The target is a bacterial HEPN domain-containing protein.

Target sequence: MIKPDNLLSTAKEFSLDENEVILRESIKLSYYYVYHTVYLLLNEKNINCNDQKMGSHEQLIGRVKSINDKEGRKLGDILRRLRNRRVNACYSLDKNNFTKQLASQHILECEKYIERFSNLIK

Starting nanobody, numbered sequentially along the chain: QVQLVETGGGLVQPGGSLRLSCTASGFDSSIDSATWYRQAPGKQRELVAVIRFDRGTTNYTDSVRGRFTISRDNTKNMVYLQMNSLKPEDTAVYYCNVGANPSWGQGTQVTVSS

Computed backbone of the complex, before any changes:
């Protein structure tokens, strides 16, 4: 079982590296920290997805948005944006804008997201 | 915890072929991509190839495009790197990562030498 705190601590370590490959991994790990933390919290609160045919990342976003208030919809949209940054880190091999600043800012956004999400589902 | 095992490396002559395999224990539904990297002695680790599972799309660094093919077998939780037309500059330890696993495997050594 992946422990989300290990993902975050490694993402922070990687965000200090000069190597673009490692900075891309920092962004990936930061997103997966959010993914697994949200997944575990939703399961703990028995918040389920109705569509088993969607991919796991789309299911997670749908589960967050199904929390029927304005904040749940906002956090679902933000989660999609965080996922899209991870997709860019995976696939945009010809881009050269994966910097220490981008990686560390992404980590802060992921940490802030988990704070907001945790408050939502109390 | 996901453990990664890379296999299939070896010694091969220039122009030869090798097929690398990546096995990951503990696959879960969050894993939607795989990446091959390589690191030559004294050099930084570099990207080689990536595959997106949900669309089957691939991308490659320019130095290997047209010679290497990344693929997966979703029935066996295996990711492959088919390496054709190998050159001495492809000599490196090759690593895979599935999703964004924080732990690296041991890698598999590829040596292209006459």

All structures and binding effects here are computational predictions, not experimental measurements.

The first mutant combines D32->S in CDR1 with I51->E in CDR2 and is predicted to bind more weakly than the starting design, which remains the incumbent. Binder D32 forms a salt bridge with target R86 and a hydrogen bond with target Y32, whereas binder I51 only grazes target Y91. The mutant cannot be placed reliably. Serine gives up the charge that suits an arginine, but either swap could be responsible.

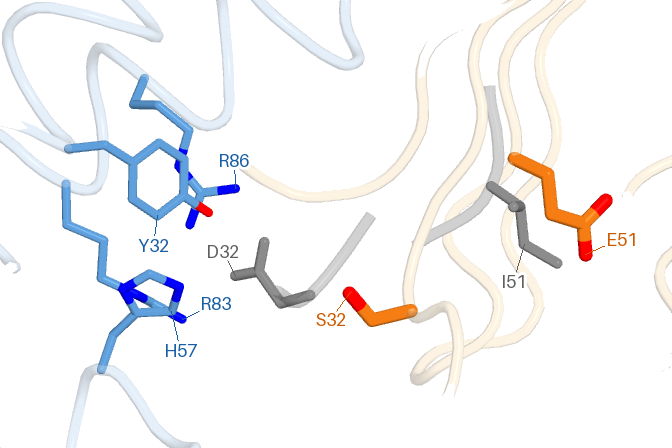
D32->S and I51->E near target Y32, H57, R83 and R86, with old side chains gray, new ones orange and target residues blue. The close-ups each come from a single predicted structure, whose polar contacts are dashed; the description keeps to bonds found in a majority of the models.

G99->T in CDR3 leaves predicted affinity about the same and is not kept. The glycine brushes target K28 and Y32, and threonine rests more fully against Y32. Binder S30, however, loses its contact with target Y35 and its backbone hydrogen bond to target H57, which may cancel the gain.

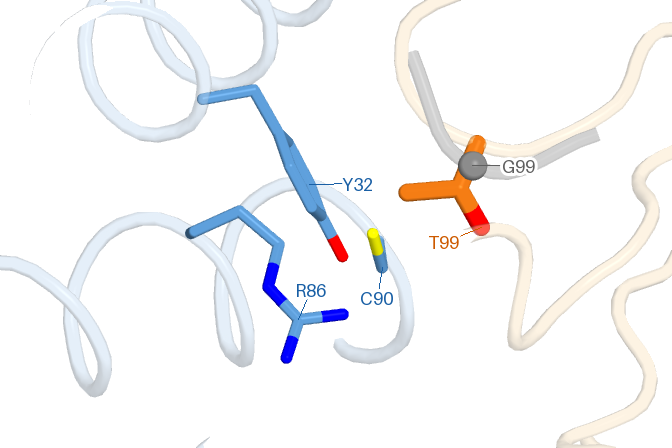
G99->T with target Y32, R86 and C90.

N59->Y in CDR2 is predicted to impair binding. The asparagine hydrogen-bonds to the backbone of target Y91 and lies against target L93. With tyrosine the complex is too uncertain to read, although a ring plausibly fits poorly where a small amide approaches the target's main chain.

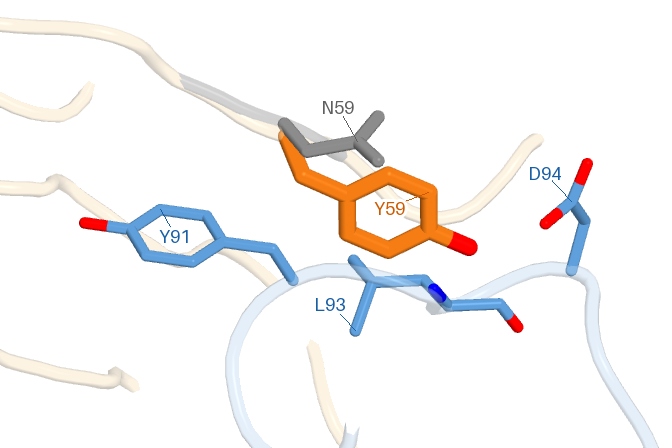
N59->Y laid onto the earlier pose, with target Y91, L93 and D94.

With N97->H in CDR3, the score hardly moves and the incumbent stays. Asparagine hydrogen-bonds to target E25, which histidine only skims, while binder A100 trades target L29 for L7. That neutral hydrogen bond appears to be dispensable.

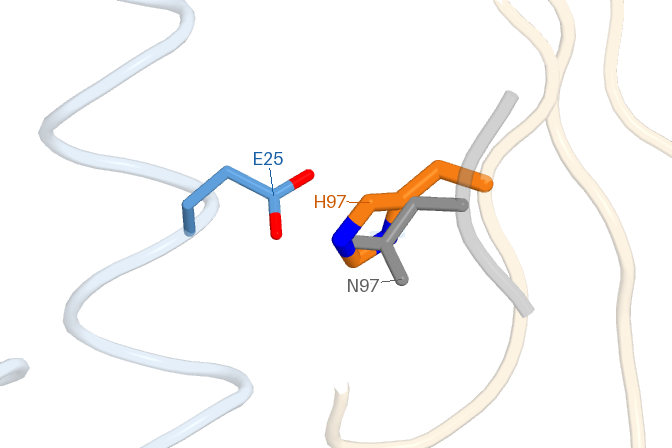
N97->H with target E25.

Pairing D32->E with N59->G makes predicted affinity fall sharply. Glutamate lengthens the binder's link to target R86 and Y32, and glycine removes the side chain that meets target Y91 and L93. No dependable model of the complex emerges, and the two effects cannot be separated.

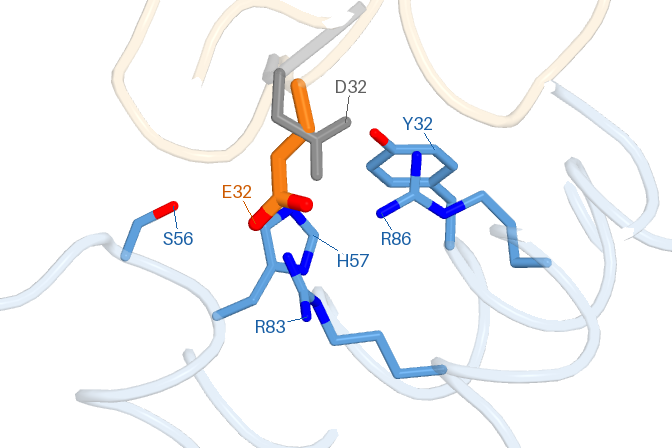
D32->E laid onto the earlier pose, with target Y32, S56, H57, R83 and R86.

The mutant carrying D32->W and, in CDR3, A100->M is far inferior by the score. Tryptophan replaces the acid facing target R86 with a large neutral ring. Methionine needs more room than the alanine nestled among target K28, L29 and Y32. Lost charge and crowding are both plausible causes, but the mutant's position is unresolved.

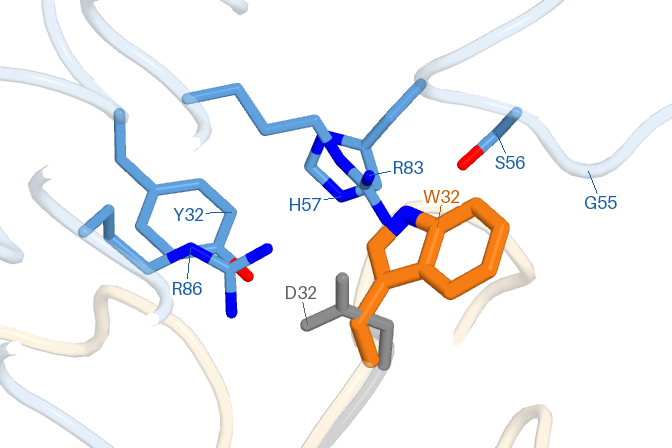
D32->W laid onto the earlier pose, with target Y32, H57, R83 and R86.

S30->G and T35->N, both in CDR1, are together expected to hurt. Binder S30 leans on target Y35 and makes backbone hydrogen bonds to target Y32 and H57, while binder T35 scarcely reaches target K28. Glycine might loosen the loop that presents those backbone groups, but without a trustworthy structure neither swap can be blamed.

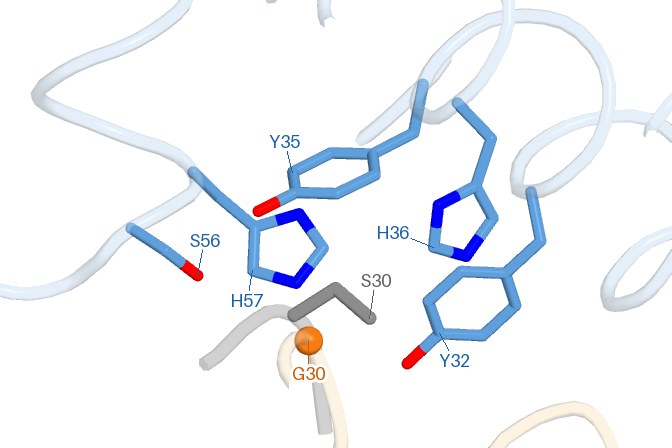
S30->G with target Y32, Y35, H36, S56 and H57.

N59->W is predicted to weaken binding greatly. As with tyrosine, the asparagine's contacts with target Y91 and L93 give way to an uncertain complex. The larger ring fares worse, which suggests limited room here.

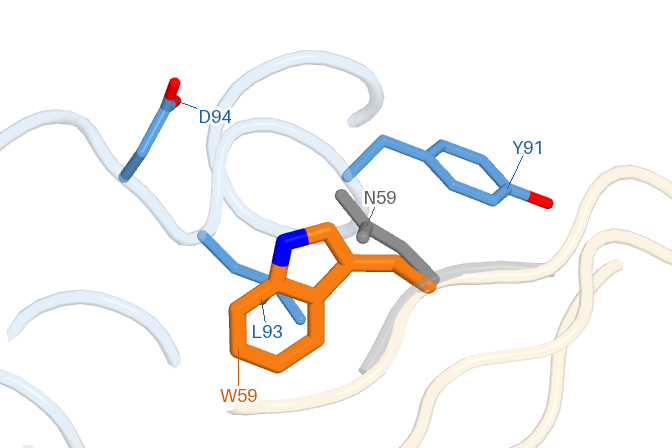
N59->W laid onto the earlier pose, with target Y91, L93 and D94.

Predicted affinity rises with G26->L in CDR1, and this mutant becomes the incumbent. Neither residue touches the target consistently, although binder G99 gains a backbone hydrogen bond to target K28. Leucine may restrain the loop, since it allows fewer backbone conformations than glycine, but direct contacts do not explain the gain.

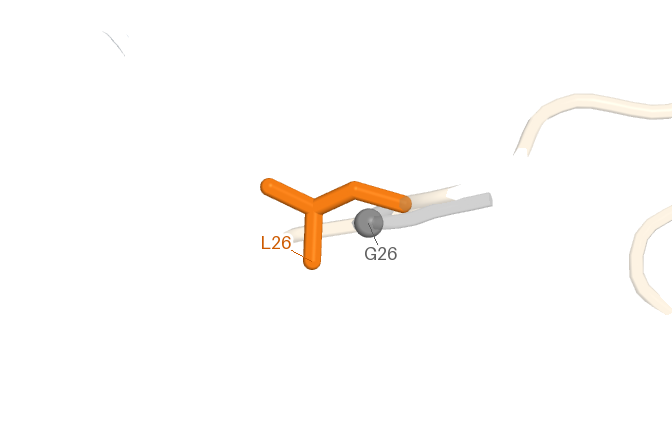
G26->L, with no target residue close enough to be drawn.

V50->W in CDR2 is inferior to the new incumbent by the score. Valine sits against target Y91 and L93. Tryptophan keeps those partners and also reaches target C90, hydrogen-bonding to its backbone, but the bond from binder G99 to target K28 disappears. The bulky ring may gain its local contacts at the expense of fit elsewhere.

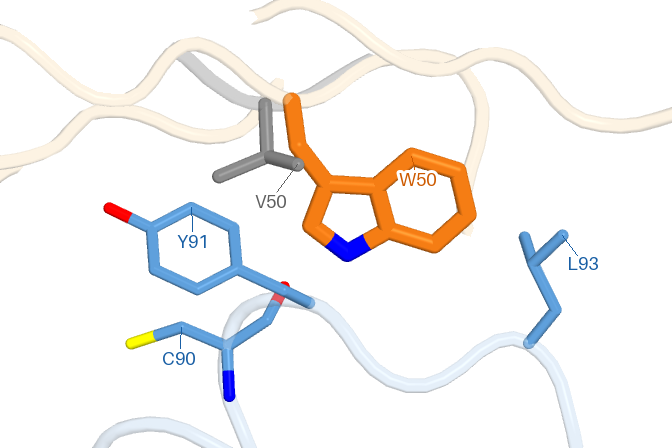
V50->W with target C90, Y91 and L93.

D32->Q is predicted to impair binding severely. In the incumbent, binder D32 forms salt bridges with target R83 and R86, touches H57, and hydrogen-bonds to Y32 and, through its backbone, to Y91. Glutamine yields no reliable placement. It can make hydrogen bonds but carries no charge, so this single swap points to the value of an acid beside the target's arginines.

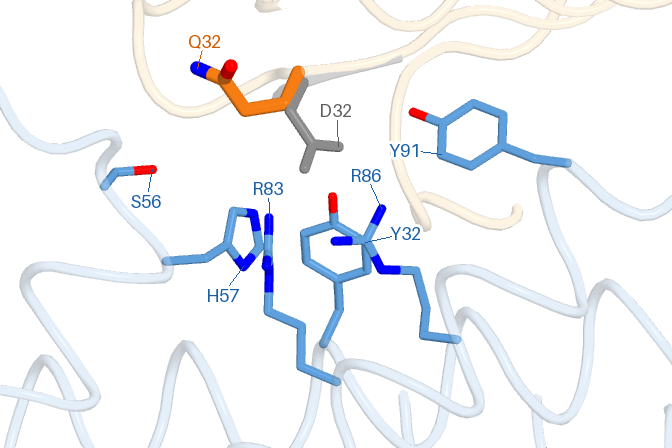
D32->Q laid onto the earlier pose, with target Y32, H57, R83, R86 and Y91.

The S30->R mutant is predicted to bind more weakly. Arginine retains the contact with target Y35 and extends to target Y39, but the serine's backbone hydrogen bonds to target Y32 and H57 are gone. A long side chain probably keeps the main chain from settling as close.

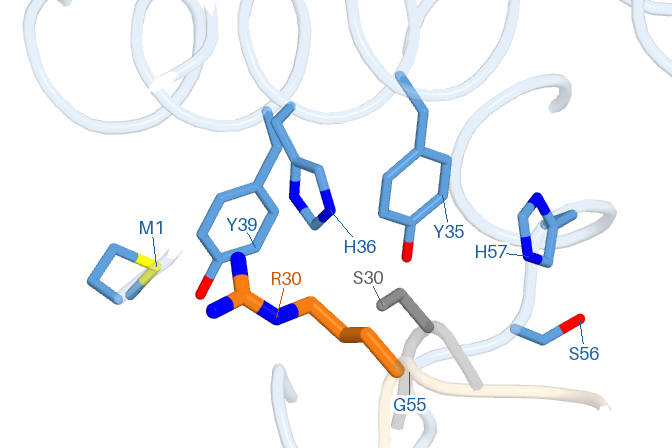
S30->R with target Y35, H36, Y39, S56 and H57.

On its own, D32->E lowers predicted affinity. Glutamate preserves the salt bridges to target R83 and R86 and the contacts with H57 and Y91, but misses the hydrogen bond to target Y32. Its penalty is smaller than that of the equally long glutamine, suggesting that charge matters most and that aspartate's shorter reach refines the fit.

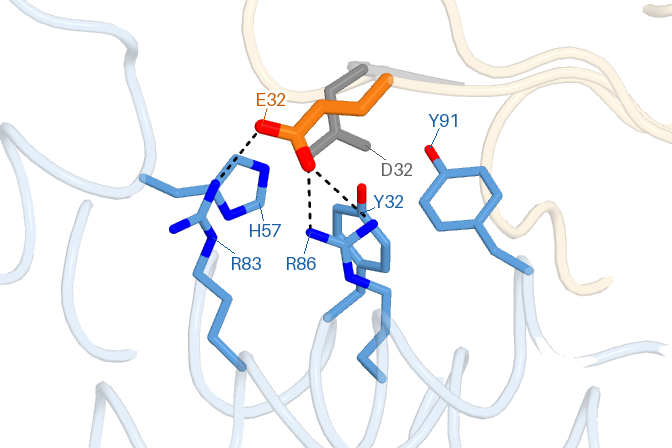
D32->E with target Y32, H57, R83, R86 and Y91.

S30->D is expected to hurt badly. The aspartate hydrogen-bonds to target S56 in place of the serine's contacts with target Y32, Y35 and H57, and the whole nanobody shifts. Binder D32 parts from target H57, and binder Y37 from target V21 and K28. With either charge disfavored, position 30 seems suited to a small neutral residue.

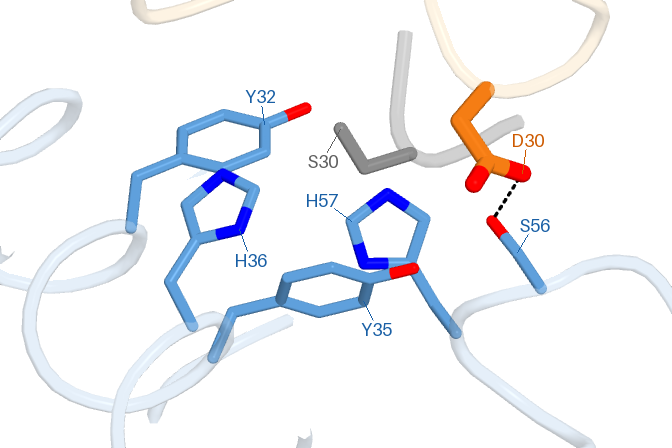
S30->D with target Y32, Y35, H36, S56 and H57.

Together, N101->Y and P102->S in CDR3 are predicted to impair binding. Tyrosine reaches target I2, where asparagine only brushed target L29, but serine abandons the proline's contacts with target L7 and T10. Binder S30 gains a hydrogen bond to target H36, while binder Y37 and A100 lose target K28 and binder Q44 loses target N19. Removing proline's nonpolar, rigid ring may be costly, though neither swap is isolated.

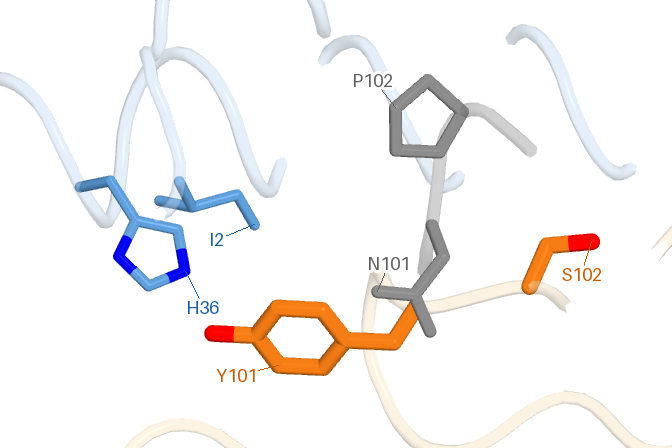
N101->Y and P102->S, with the old binder laid onto the new pose, near target I2 and H36.

N97->R is predicted to improve binding and joins L26 in the incumbent. Arginine lies along target E25 and replaces a neutral hydrogen bond with a salt bridge. Binder T35 now hydrogen-bonds to target K28 and CDR2 gains contacts with target C90 and Y91, although others lapse, including the bond from binder G99 to target K28. Since the mostly uncharged histidine changed little, positive charge and reach are the likely advantages.

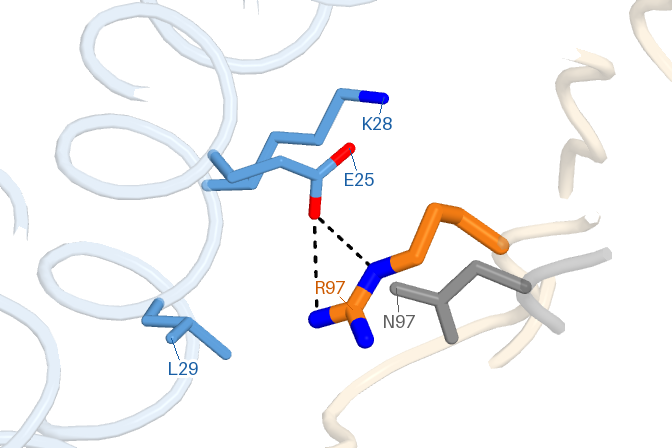
N97->R with target E25, K28 and L29.

Predicted affinity drops steeply when R97->G is combined with G99->N. Glycine forfeits the salt bridge to target E25, while asparagine gains a hydrogen bond to target Y32. Binder D32 and L47 add contacts, but binder S29 and S30 lose their backbone bonds to target S56 and H57, respectively. Threonine at 99 also disturbed S30, so both swaps may contribute.

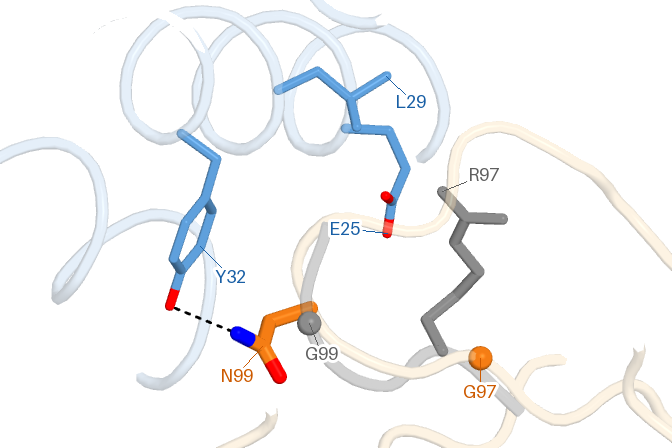
R97->G and G99->N with target E25, L29 and Y32.

The mutant with S33->I and T35->N, both in CDR1, is superior by the score, and both swaps are carried forward. Serine only grazed target R86 and C90, whereas isoleucine fits against the nonpolar side chains of target V87 and C90. Binder position 35 exchanges a hydrogen bond to target K28 for one to the backbone of C90. In CDR2, D54 gains a salt bridge with target R83, and T58 and N59 engage target Y91, while binder Y37 and V50 lose some contact. T35->N was earlier paired with S30->G, so that weaker prediction need not have reflected the asparagine.

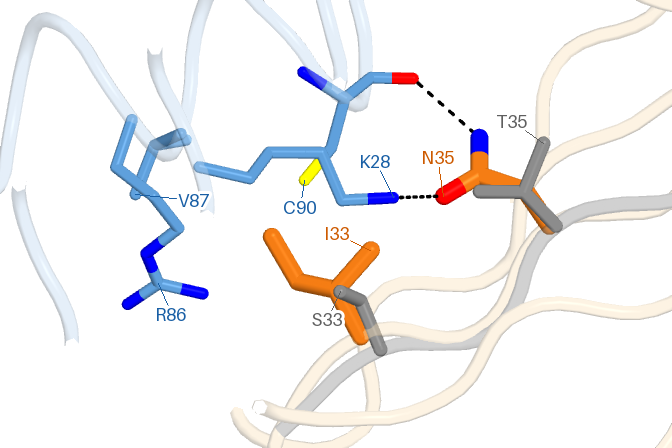
S33->I and T35->N with target K28, R86, V87 and C90.

Reverting with I33->S, while N35 stays, is predicted to weaken binding, so isoleucine is retained. Serine gives up target V87 and only skims R86 and C90, and binder T57 loses a hydrogen bond to target Y91. New contacts from binder L26 to target I2 and binder V50 to target C90 do not compensate. This isolates a benefit of isoleucine, probably from covering the nonpolar patch, but leaves the share of N35 unknown.

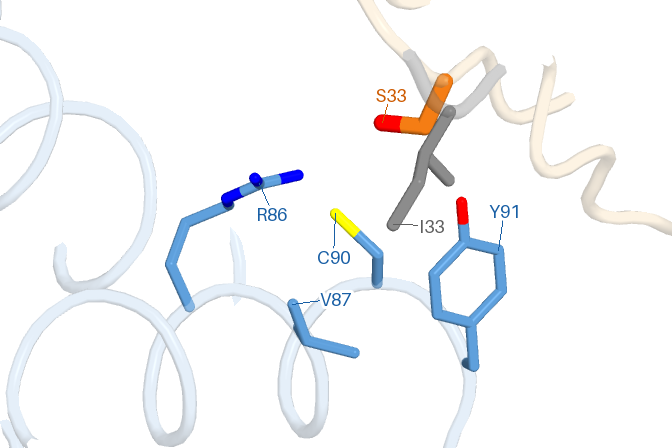
I33->S with target R86, V87, C90 and Y91.

The best design overall carries G26->L, S33->I, T35->N and N97->R. Its interface is modelled with confidence, and it is predicted to bind far more tightly than the starting nanobody.

Final sequence: QVQLVETGGGLVQPGGSLRLSCTASLFDSSIDIANWYRQAPGKQRELVAVIRFDRGTTNYTDSVRGRFTISRDNTKNMVYLQMNSLKPEDTAVYYCRVGANPSWGQGTQVTVSS

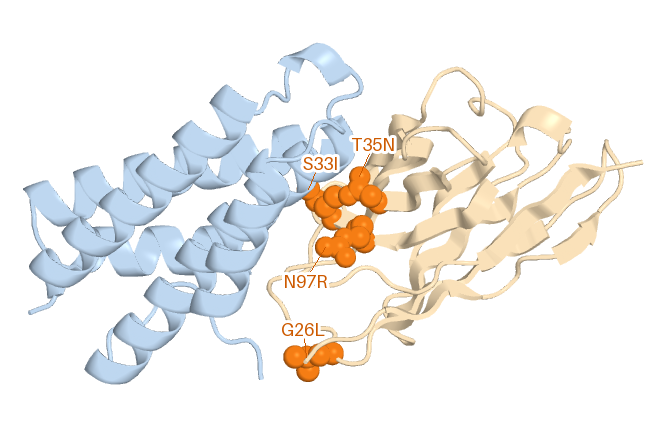
The final complex, with the target pale blue, the binder pale orange and side chains that differ from the start as orange spheres.

Against this target, the predictions favor complementary charges at two sites. Target R83 and R86 are best met by a short acid at binder position 32, supported by binder D54, and target E25 by arginine at binder position 97. Target V87 and C90 favor a nonpolar side chain such as isoleucine at 33, with binder N35 bonding to the C90 backbone. Binder position 30 does best as serine, with its backbone close to target Y32 and H57. Binder V50 and N59 suit the surface at target Y91 and L93, and leucine at binder position 26 is expected to help, apparently indirectly. Binder A100 and P102 cover target L7 and its neighbors, and framework Y37 and W104 meet target V21 and E25, though none of these is tested alone.

The predictions disfavor neutralizing or lengthening binder D32, putting a charge at 30, and placing large aromatic rings at 50 or 59. Extra contacts at one position are a poor guide when they come with the loss of established ones elsewhere.